# Mutants of an antibody Fv against a YCII-related domain-containing protein

The target was a bacterial YCII-related domain-containing protein.

Target sequence: MQFLIIAHDGTDEGALERRMAVREPHIIGARAMKAAGTMIVGGAILDDDGRMIGSSCIVEMPDRAAVDAWLASDPYVTAGVWREIEVRPFRCAQLD

Starting Fv, numbered sequentially along each chain: VH: EVQLVQSGAEVKKPGSSVKVSCKASGYTFNSYAISWVRQAPGQGLEWMGVIIPPNGPTNYAQKFQGRVTITADESTSTAYMELSSLRSEDTAVYYCARAQKGYPRDIHYWGQGTLVTVSS VL: NFMLTQPHSVSESPGKTVTISCTRSSGKIAIFFVQWYQQRPGSAPTTVIYEHDKRPSGVPDRFSGSIDSSSNSASLTISGLKTEDEADYYCQSLDPKTPHLVFGGGTKLTVL

The predicted pose of the binder on its target:
């Protein structure tokens, strides 16, 4: 089953630096998920000036409990980078 | 209304173990992490560890690694903290505290505390 | 690892303003949110400030939080001081590496 993740960073002065402080381990995890087929696509949400202000991704996981377990371990969650997270059931269109 | 209700005070001998319970109500138990914090008499707050319900993960402060076990029982909405090999220095009030899911940076709700006295 | 250092005690008269400091020993204070907890004698702690400067519902606006990047510190300010504010106050932040919650040593506020 696929899930759409929409996550918003904080709006405080330290928000971007907080993201950058733990980005390396986050990206390592995301690459492992991509290689395992659990990360379909992911990226940063940008403001009009190109600053990172959030993230969005589509993941392939058995159920919502699996999504919650991943989020509990992700550095962007444990370090407080993502302040608000929306998780929705999702179906990628077949565009081939 | 969110409530965290802890088990009653205990008196223990050195070398034994204690298991404190924390029954949660007024919210979806699996949606929020439970932290444990202790306070020795006349001393400050000390973070012990956390569990993400229902079955983990857990994370423990290094000082307690190897002696503390934090568990949760979704069916009763109850978290547990067990501390083994007790010493007199473990005499303290032990608090459970609700953290936000996804590993909180804050605590919004506290249990009433459980006094554990370790004496010979 | 880092420490959060608070003054051991502060005192002030009713109606006045007090400020309690919380200095982070390493890493920037602004990056990881600071919380403040009030603990009256014989009671469990309660949260009075979260995310540097936000108040939970029911906490009066005479409680305010701030950070100062130049001194690498957070402050809890209580204006219009009341006798019921006599309590211990703890700051808290996150160590992102472990990740563990770290408390300051606590500050005893006496209202004379």
């Amino acid at each position: 089953m696929q899930f759409l993740i929409i996550a918003h960073d904080g709006t405080d002065e330290g928000a971007l630096e907080r993201r950058m402080a733990v980005r390396e381990p986050h990206i390592i995890g995301a690459r492992a998920m991509k290689a395992a087929g659990t990360m379909i696509v992911g990226g940063a949400i940008l403001d009009d000036d190109g600053r990172m202000i959030g993230s969005s991704c589509i993941v392939e996981m058995p159920d919502r409990a699996a999504v919650d377990a991943w989020l509990a371990s992700d550095p962007y969650v444990t370090a407080g980078v993502w302040r608000e997270i929306e998780v929705r059931p999702f179906r990628c269109a077949q565009l081939d | 209304e969110v409530q965290l209700v802890q088990s009653g005070a205990e008196v223990k001998k050195p070398g034994s173990s204690v298991k404190v319970s924390c029954k949660a109500s007024g919210y979806t138990f699996n949606s929020y992490a439970i932290s444990w914090v202790r306070q020795a008499p006349g001393q400050g707050l000390e973070w012990m560890g956390v569990i993400i319900p229902p079955n983990g993960p857990t994370n423990y402060a290094q000082k307690f690694q190897g002696r503390v076990t934090i568990t949760a029982d979704e069916s009763t909405s109850t978290a547990y903290m067990e501390l083994s090999s007790l010493r007199s220095e473990d005499t303290a009030v032990y608090y459970c505290a609700r953290a936000q899911k996804g590993y909180p940076r804050d605590i919004h709700y506290w249990g009433q505390g459980t006094l554990v006295t370790v004496s010979s | 690892n880092f420490m959060l250092t608070q003054p051991h005690s502060v005192s002030e008269s009713p109606g006045k303003t007090v400020t309690i400091s919380c200095t982070r020993s390493s890493g920037k204070i602004a990056i990881f949110f600071v919380q403040w907890y009030q603990q009256r004698p014989g009671s469990a702690p309660t949260t009075v400030i979260y995310e540097h400067d936000k108040r939970p519902s029911g906490v009066p606006d005479r409680f305010s939080g701030s950070i100062d990047s130049s001194s690498n510190s957070a402050s809890l300010t209580i204006s219009g001081l009341k006798t019921e504010d006599e309590a211990d106050y703890y700051c808290q932040s996150l160590d992102p590496k472990t990740p563990h919650l770290v408390f300051g040593g606590g500050t005893k506020l006496t209202v004379l």

All structures and binding effects below were predicted by computation, and experiments might show something different.

## CDR-H3 and the VL loops

The first mutant combined VH Y103P in CDR-H3 with VL F32R in CDR-L1, and was predicted to be strongly affinity-reducing relative to the starting design, which remained the baseline. VH Y103 had rested against target T78, and VL F32 against target R18 and A79. The mutant could not be placed reliably on the target. Losing two aromatic rings and bringing a positive charge near target R18 were both plausible causes, but the mutations' effects could not be separated.

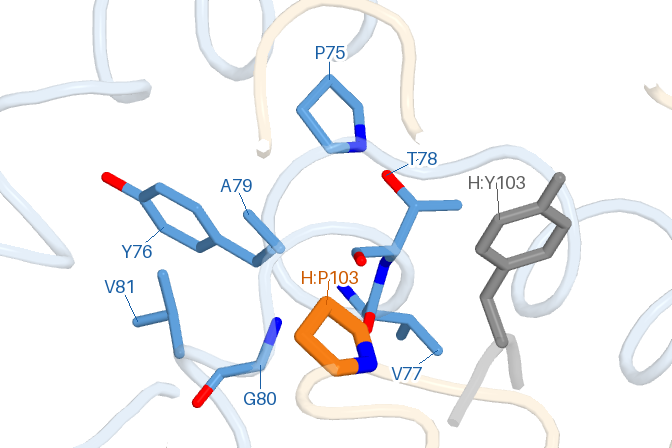
VH Y103P is overlaid on the baseline pose near target residues P75 to V81, with the old side chain gray, the new one orange and the target's residues blue. These views use one predicted model apiece and draw its polar contacts as dashes; the description keeps to bonds found in a majority of the models.

Carrying VL K28R, the modelled complex appeared less stable than the baseline. The lysine had formed a salt bridge with target E17. Arginine preserved the charge, but the mutant's binding geometry was too uncertain for contacts to explain the loss.

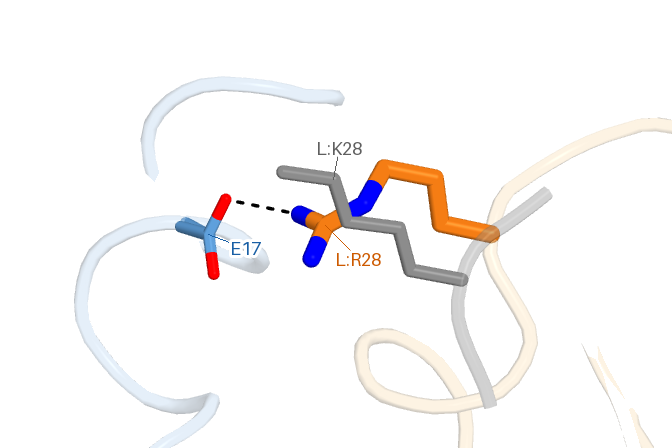
VL K28R is shown beside target E17.

The net result of VL P99F in CDR-L3 was improved predicted binding, and this mutant became the baseline. Proline had touched only target T78, whereas phenylalanine also reached target V22, P25 and P75. The larger ring probably covered a nonpolar patch that proline had left exposed. Elsewhere, VH I52, VH P104 and VL A30 gained contacts with target S73, T78 and E13, respectively.

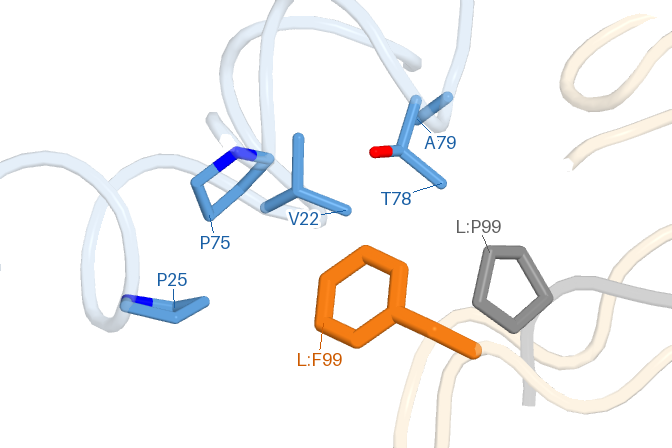
VL P99F is shown with target V22, P25, P75, T78 and A79.

The VL I31Q mutant's predicted affinity decreased sharply. Isoleucine had lain against target E17 and R18, with a backbone hydrogen bond to R18, and no dependable complex emerged with glutamine. A flexible polar side chain may have been a poor match for the aliphatic stems of these charged residues.

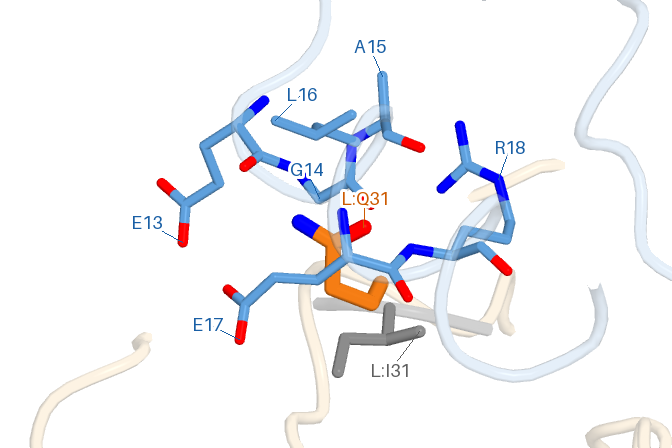
VL I31Q is overlaid on the baseline pose beside target residues E13 to R18.

After VH A99E and VL F99L were introduced together, computed binding deteriorated. VH position 99 had no persistent target contact as either residue. At VL position 99, leucine kept target P75 but lost V22, P25 and T78. CDR-H3 also lost contacts with target V77 and T78, while VH Y103 gained one with target R83. Reduced nonpolar coverage was a likely contributor, although this pair did not isolate it.

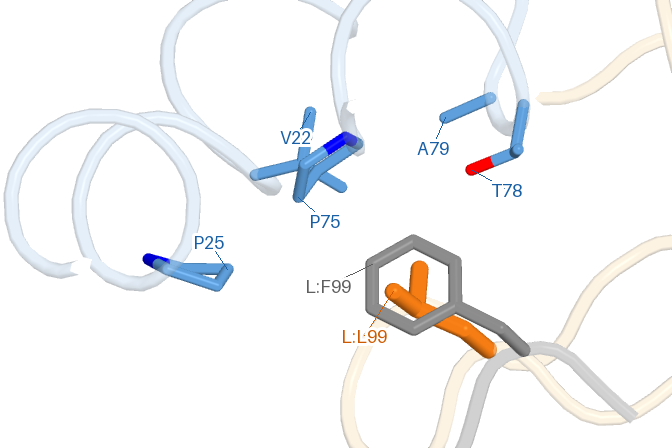
VL F99L is shown with target V22, P25, P75, T78 and A79.

## CDR-L1 beside target R18

In the VL F33E mutant, predicted recognition of the target was poorer than in the baseline. Glutamate exchanged the ring's packing against target R18, G80 and R83 for a salt bridge with R83. VL contacts with target E13 and P25 also disappeared. The charge pair apparently did not make up for a flat aromatic face lying against the arginines.

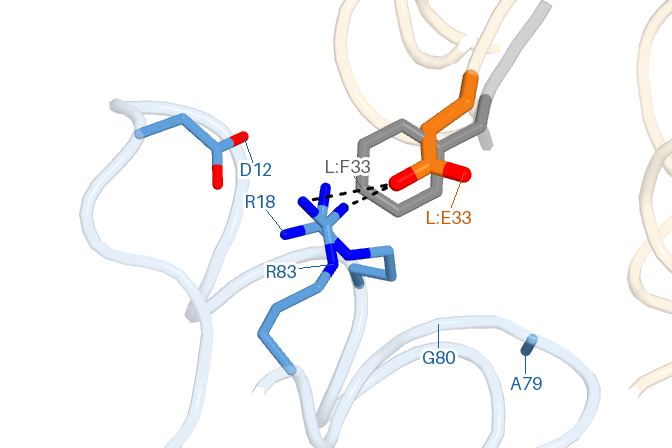
VL F33E is shown with target D12, R18, G80 and R83.

VL I31V was an affinity-enhancing mutation in the model and was carried forward. Valine, also branched and nonpolar but one carbon smaller, retained the packing against target E17 and R18 and the backbone hydrogen bond to R18. These unchanged contacts did not explain the gain.

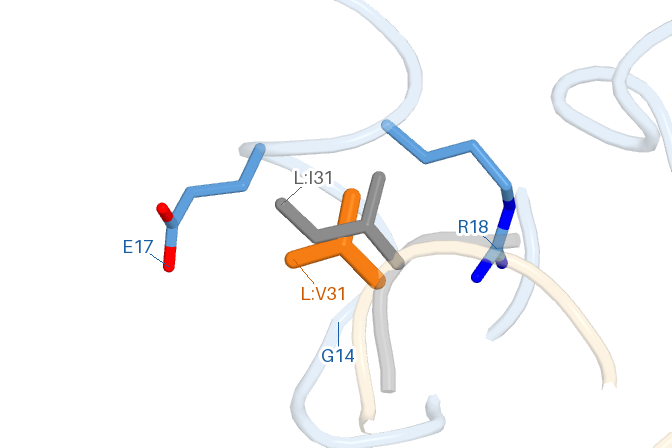
VL I31V is shown with target G14, E17 and R18.

With VH G102A and VL F33N, the computed complex appeared far less stable than the baseline. VH G102 had made no lasting target contact, while VL F33 had lain against target R18 and R83. The mutant's placement was unreliable. Losing the ring may have been costly again, but replacing glycine could also have restricted the CDR-H3 backbone.

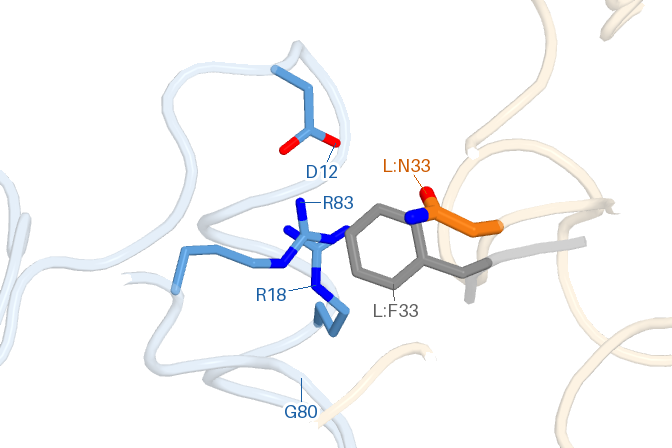
VL F33N is shown with target D12, R18, G80 and R83.

## CDR-H2 and the VL aromatic contacts

Overall, VH I52L with VL K54E left predicted binding essentially unaffected, and neither was retained. In CDR-H2, leucine contacted target A72 where isoleucine had contacted S73. In CDR-L2, replacing lysine removed a positive charge near target R83, but glutamate found no steady partner. The two effects may have been small or may have cancelled.

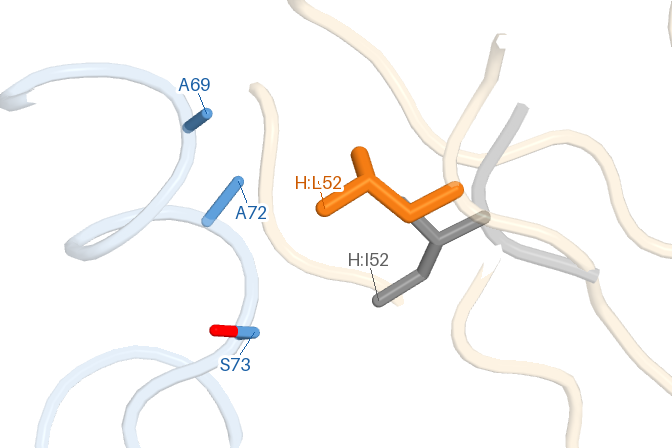
VH I52L is shown with target A69, A72 and S73.

The VH P57N mutant's predicted affinity was roughly maintained, and the baseline stood. Neither proline nor asparagine engaged the target consistently, which probably explained the tolerance. Nearby VH P54 gained a contact with target A69 without evident benefit.

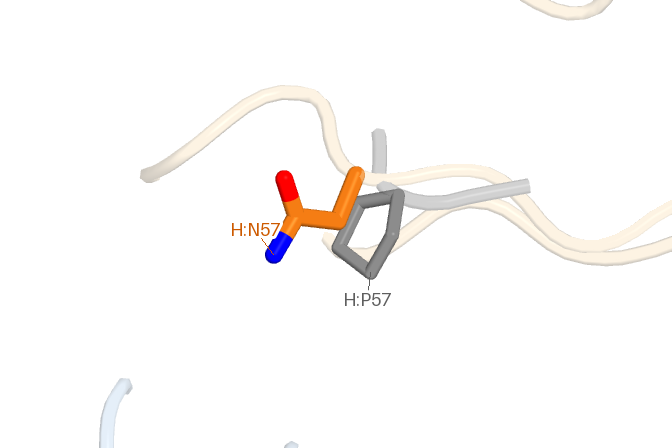
VH P57N is shown with no target residue close enough to be drawn.

Modelled binding deteriorated after VL F33L. Leucine preserved the contacts with target R18 and R83 and added G80, while VL A30 and VL E51 gained interactions with target R18 and R83, respectively. However, neighbouring VL F32 lost its packing against target R18, V22 and A79. The ring at VL position 33 may therefore have helped to position its neighbour.

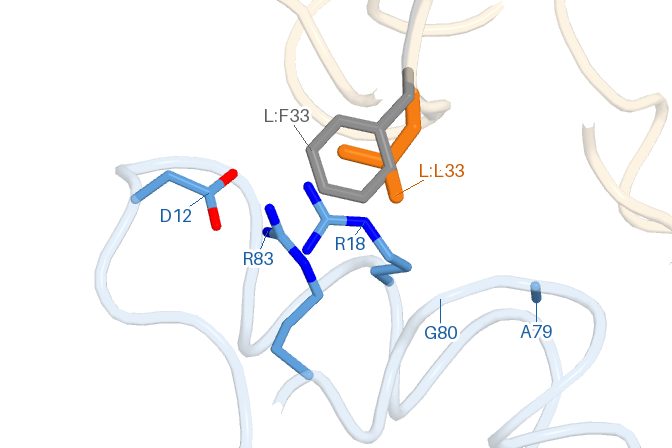
VL F33L is shown with target D12, R18, A79, G80 and R83.

In the mutant combining VH P54I and VL P96G, predicted recognition improved, and both mutations entered the baseline. Isoleucine settled against target A69 on a helix, where proline had lacked a stable contact. VL position 96 stayed marginal, grazing target V22 as proline and both A21 and V22 as glycine, and VL F32 lost contact with target A79. Either the added nonpolar packing or a more flexible CDR-L3 could have produced the gain.

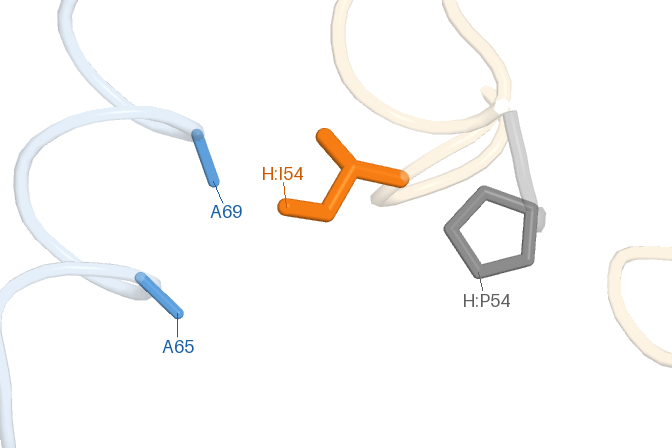
VH P54I is shown near target A65 and A69, with the previous binder overlaid on the new pose.

On its own, VL F99L was predicted to be affinity-reducing. Phenylalanine had spanned target V22, P25 and P75, whereas leucine reached only P75. Together with the earlier comparison against proline, this suggested that the patch called for a broad side chain as well as a hydrophobic one.

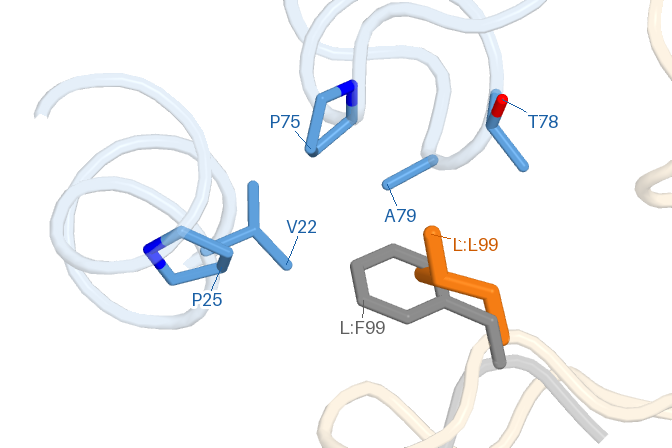
The single VL F99L mutation is shown with target V22, P25, P75, T78 and A79.

## The charged surfaces and target helix E17 to V22

Carrying VH R105G and VL A30K, the modelled complex appeared far more stable, and this mutant became the baseline. VL A30 had touched only target E13, whereas lysine lay against E13 and G14 and formed salt bridges with E13 and E17. Glycine at VH position 105 gave up a hydrogen bond to the target V77 backbone and a contact with target G80, but also removed a positive charge near target R83.

Elsewhere, VH I54 gained packing against target D68, and VH Y103 against target T78 and A79. VH I52 and VL K28 lost packing against target S73 and E17, respectively, and VL K54 no longer sat close to target R83. Better charge matching at both sites was a plausible explanation, although neither mutation was tested alone.

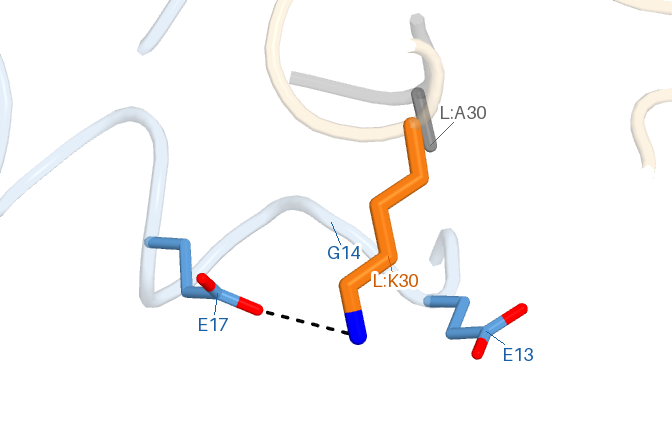
VL A30K is shown with target E13, G14 and E17.

The net result of VL V31I with VL F32Y was poorer predicted binding. The restored isoleucine made the same contacts as valine. Tyrosine kept target R18 but lost the contacts that phenylalanine had made with target A21 and V22. Either mutation could have contributed, given the earlier preference for valine.

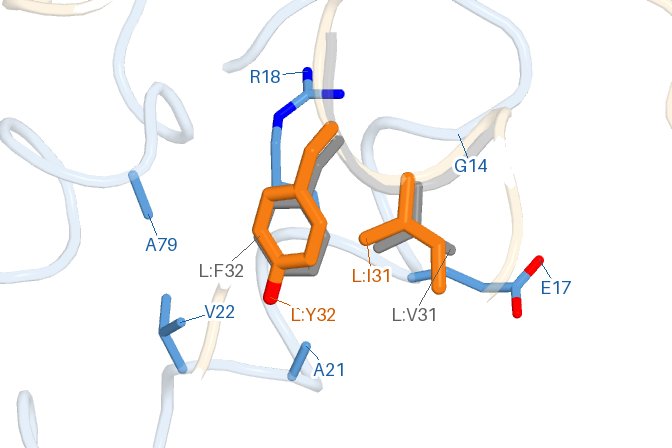
VL V31I and VL F32Y are shown with target G14, E17, R18, A21, V22 and A79.

With VL F32Y alone, predicted affinity also decreased. The ring again kept target R18 and lost A21 and V22, and renewed packing of VL K28 against target E17 did not compensate. The added hydroxyl was probably hard to accommodate against this nonpolar part of the helix.

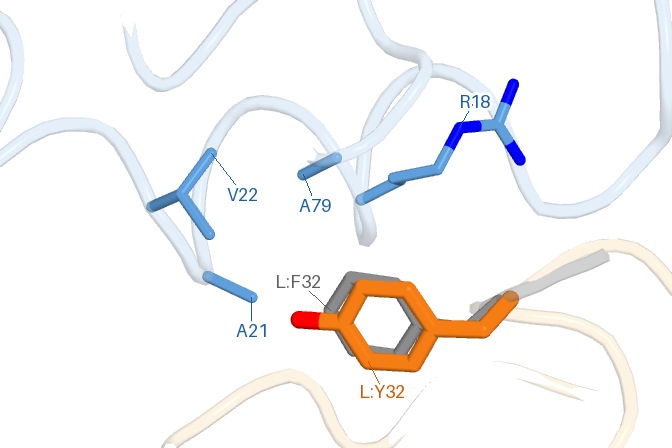
VL F32Y is shown with target R18, A21, V22 and A79.

## The whole interface

The best design carried VH P54I and R105G together with VL A30K, I31V, P96G and P99F. It was predicted to bind far better than the starting Fv, and its interface was modelled with confidence.

Final Fv: VH: EVQLVQSGAEVKKPGSSVKVSCKASGYTFNSYAISWVRQAPGQGLEWMGVIIPINGPTNYAQKFQGRVTITADESTSTAYMELSSLRSEDTAVYYCARAQKGYPGDIHYWGQGTLVTVSS VL: NFMLTQPHSVSESPGKTVTISCTRSSGKIKVFFVQWYQQRPGSAPTTVIYEHDKRPSGVPDRFSGSIDSSSNSASLTISGLKTEDEADYYCQSLDGKTFHLVFGGGTKLTVL

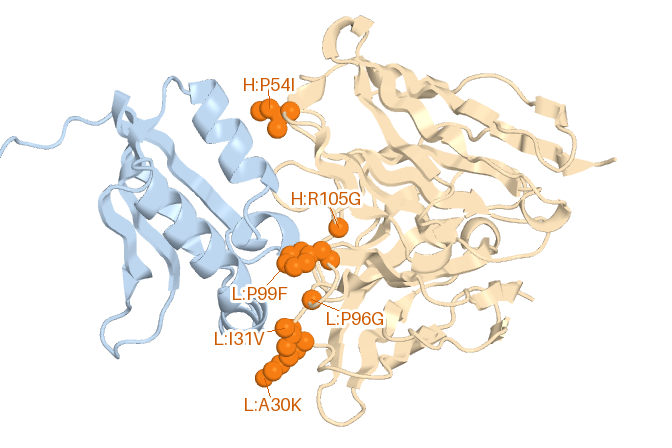
The final complex is shown with the target pale blue, the binder pale orange and the side chains that differ from the start as orange spheres.

The predictions favored an interface built around three VL phenylalanines: F32 against target R18, A21 and V22; F33 against target D12, R18 and R83; and F99 against target V22, P75, T78 and A79. Beside them, a small branched valine was preferred at VL position 31. In the final model, VH Y103 covered target T78 to G80, and the aliphatic VH I52 and I54 lay along the target helix bearing D68, A69 and A72, although their separate contributions were not established.

Around this packing, the favored design matched the target's charges. VL K28 and K30 faced the acidic patch at target E13 and E17, while VL E51 and VH D106 paired with target R83, and glycine replaced the nearby arginine at VH position 105. The predictions argued against leucine in place of VL F33 or F99, trading VL F33 for a salt bridge, adding a hydroxyl to VL F32, glutamine at VL position 31, and arginine in place of VL K28.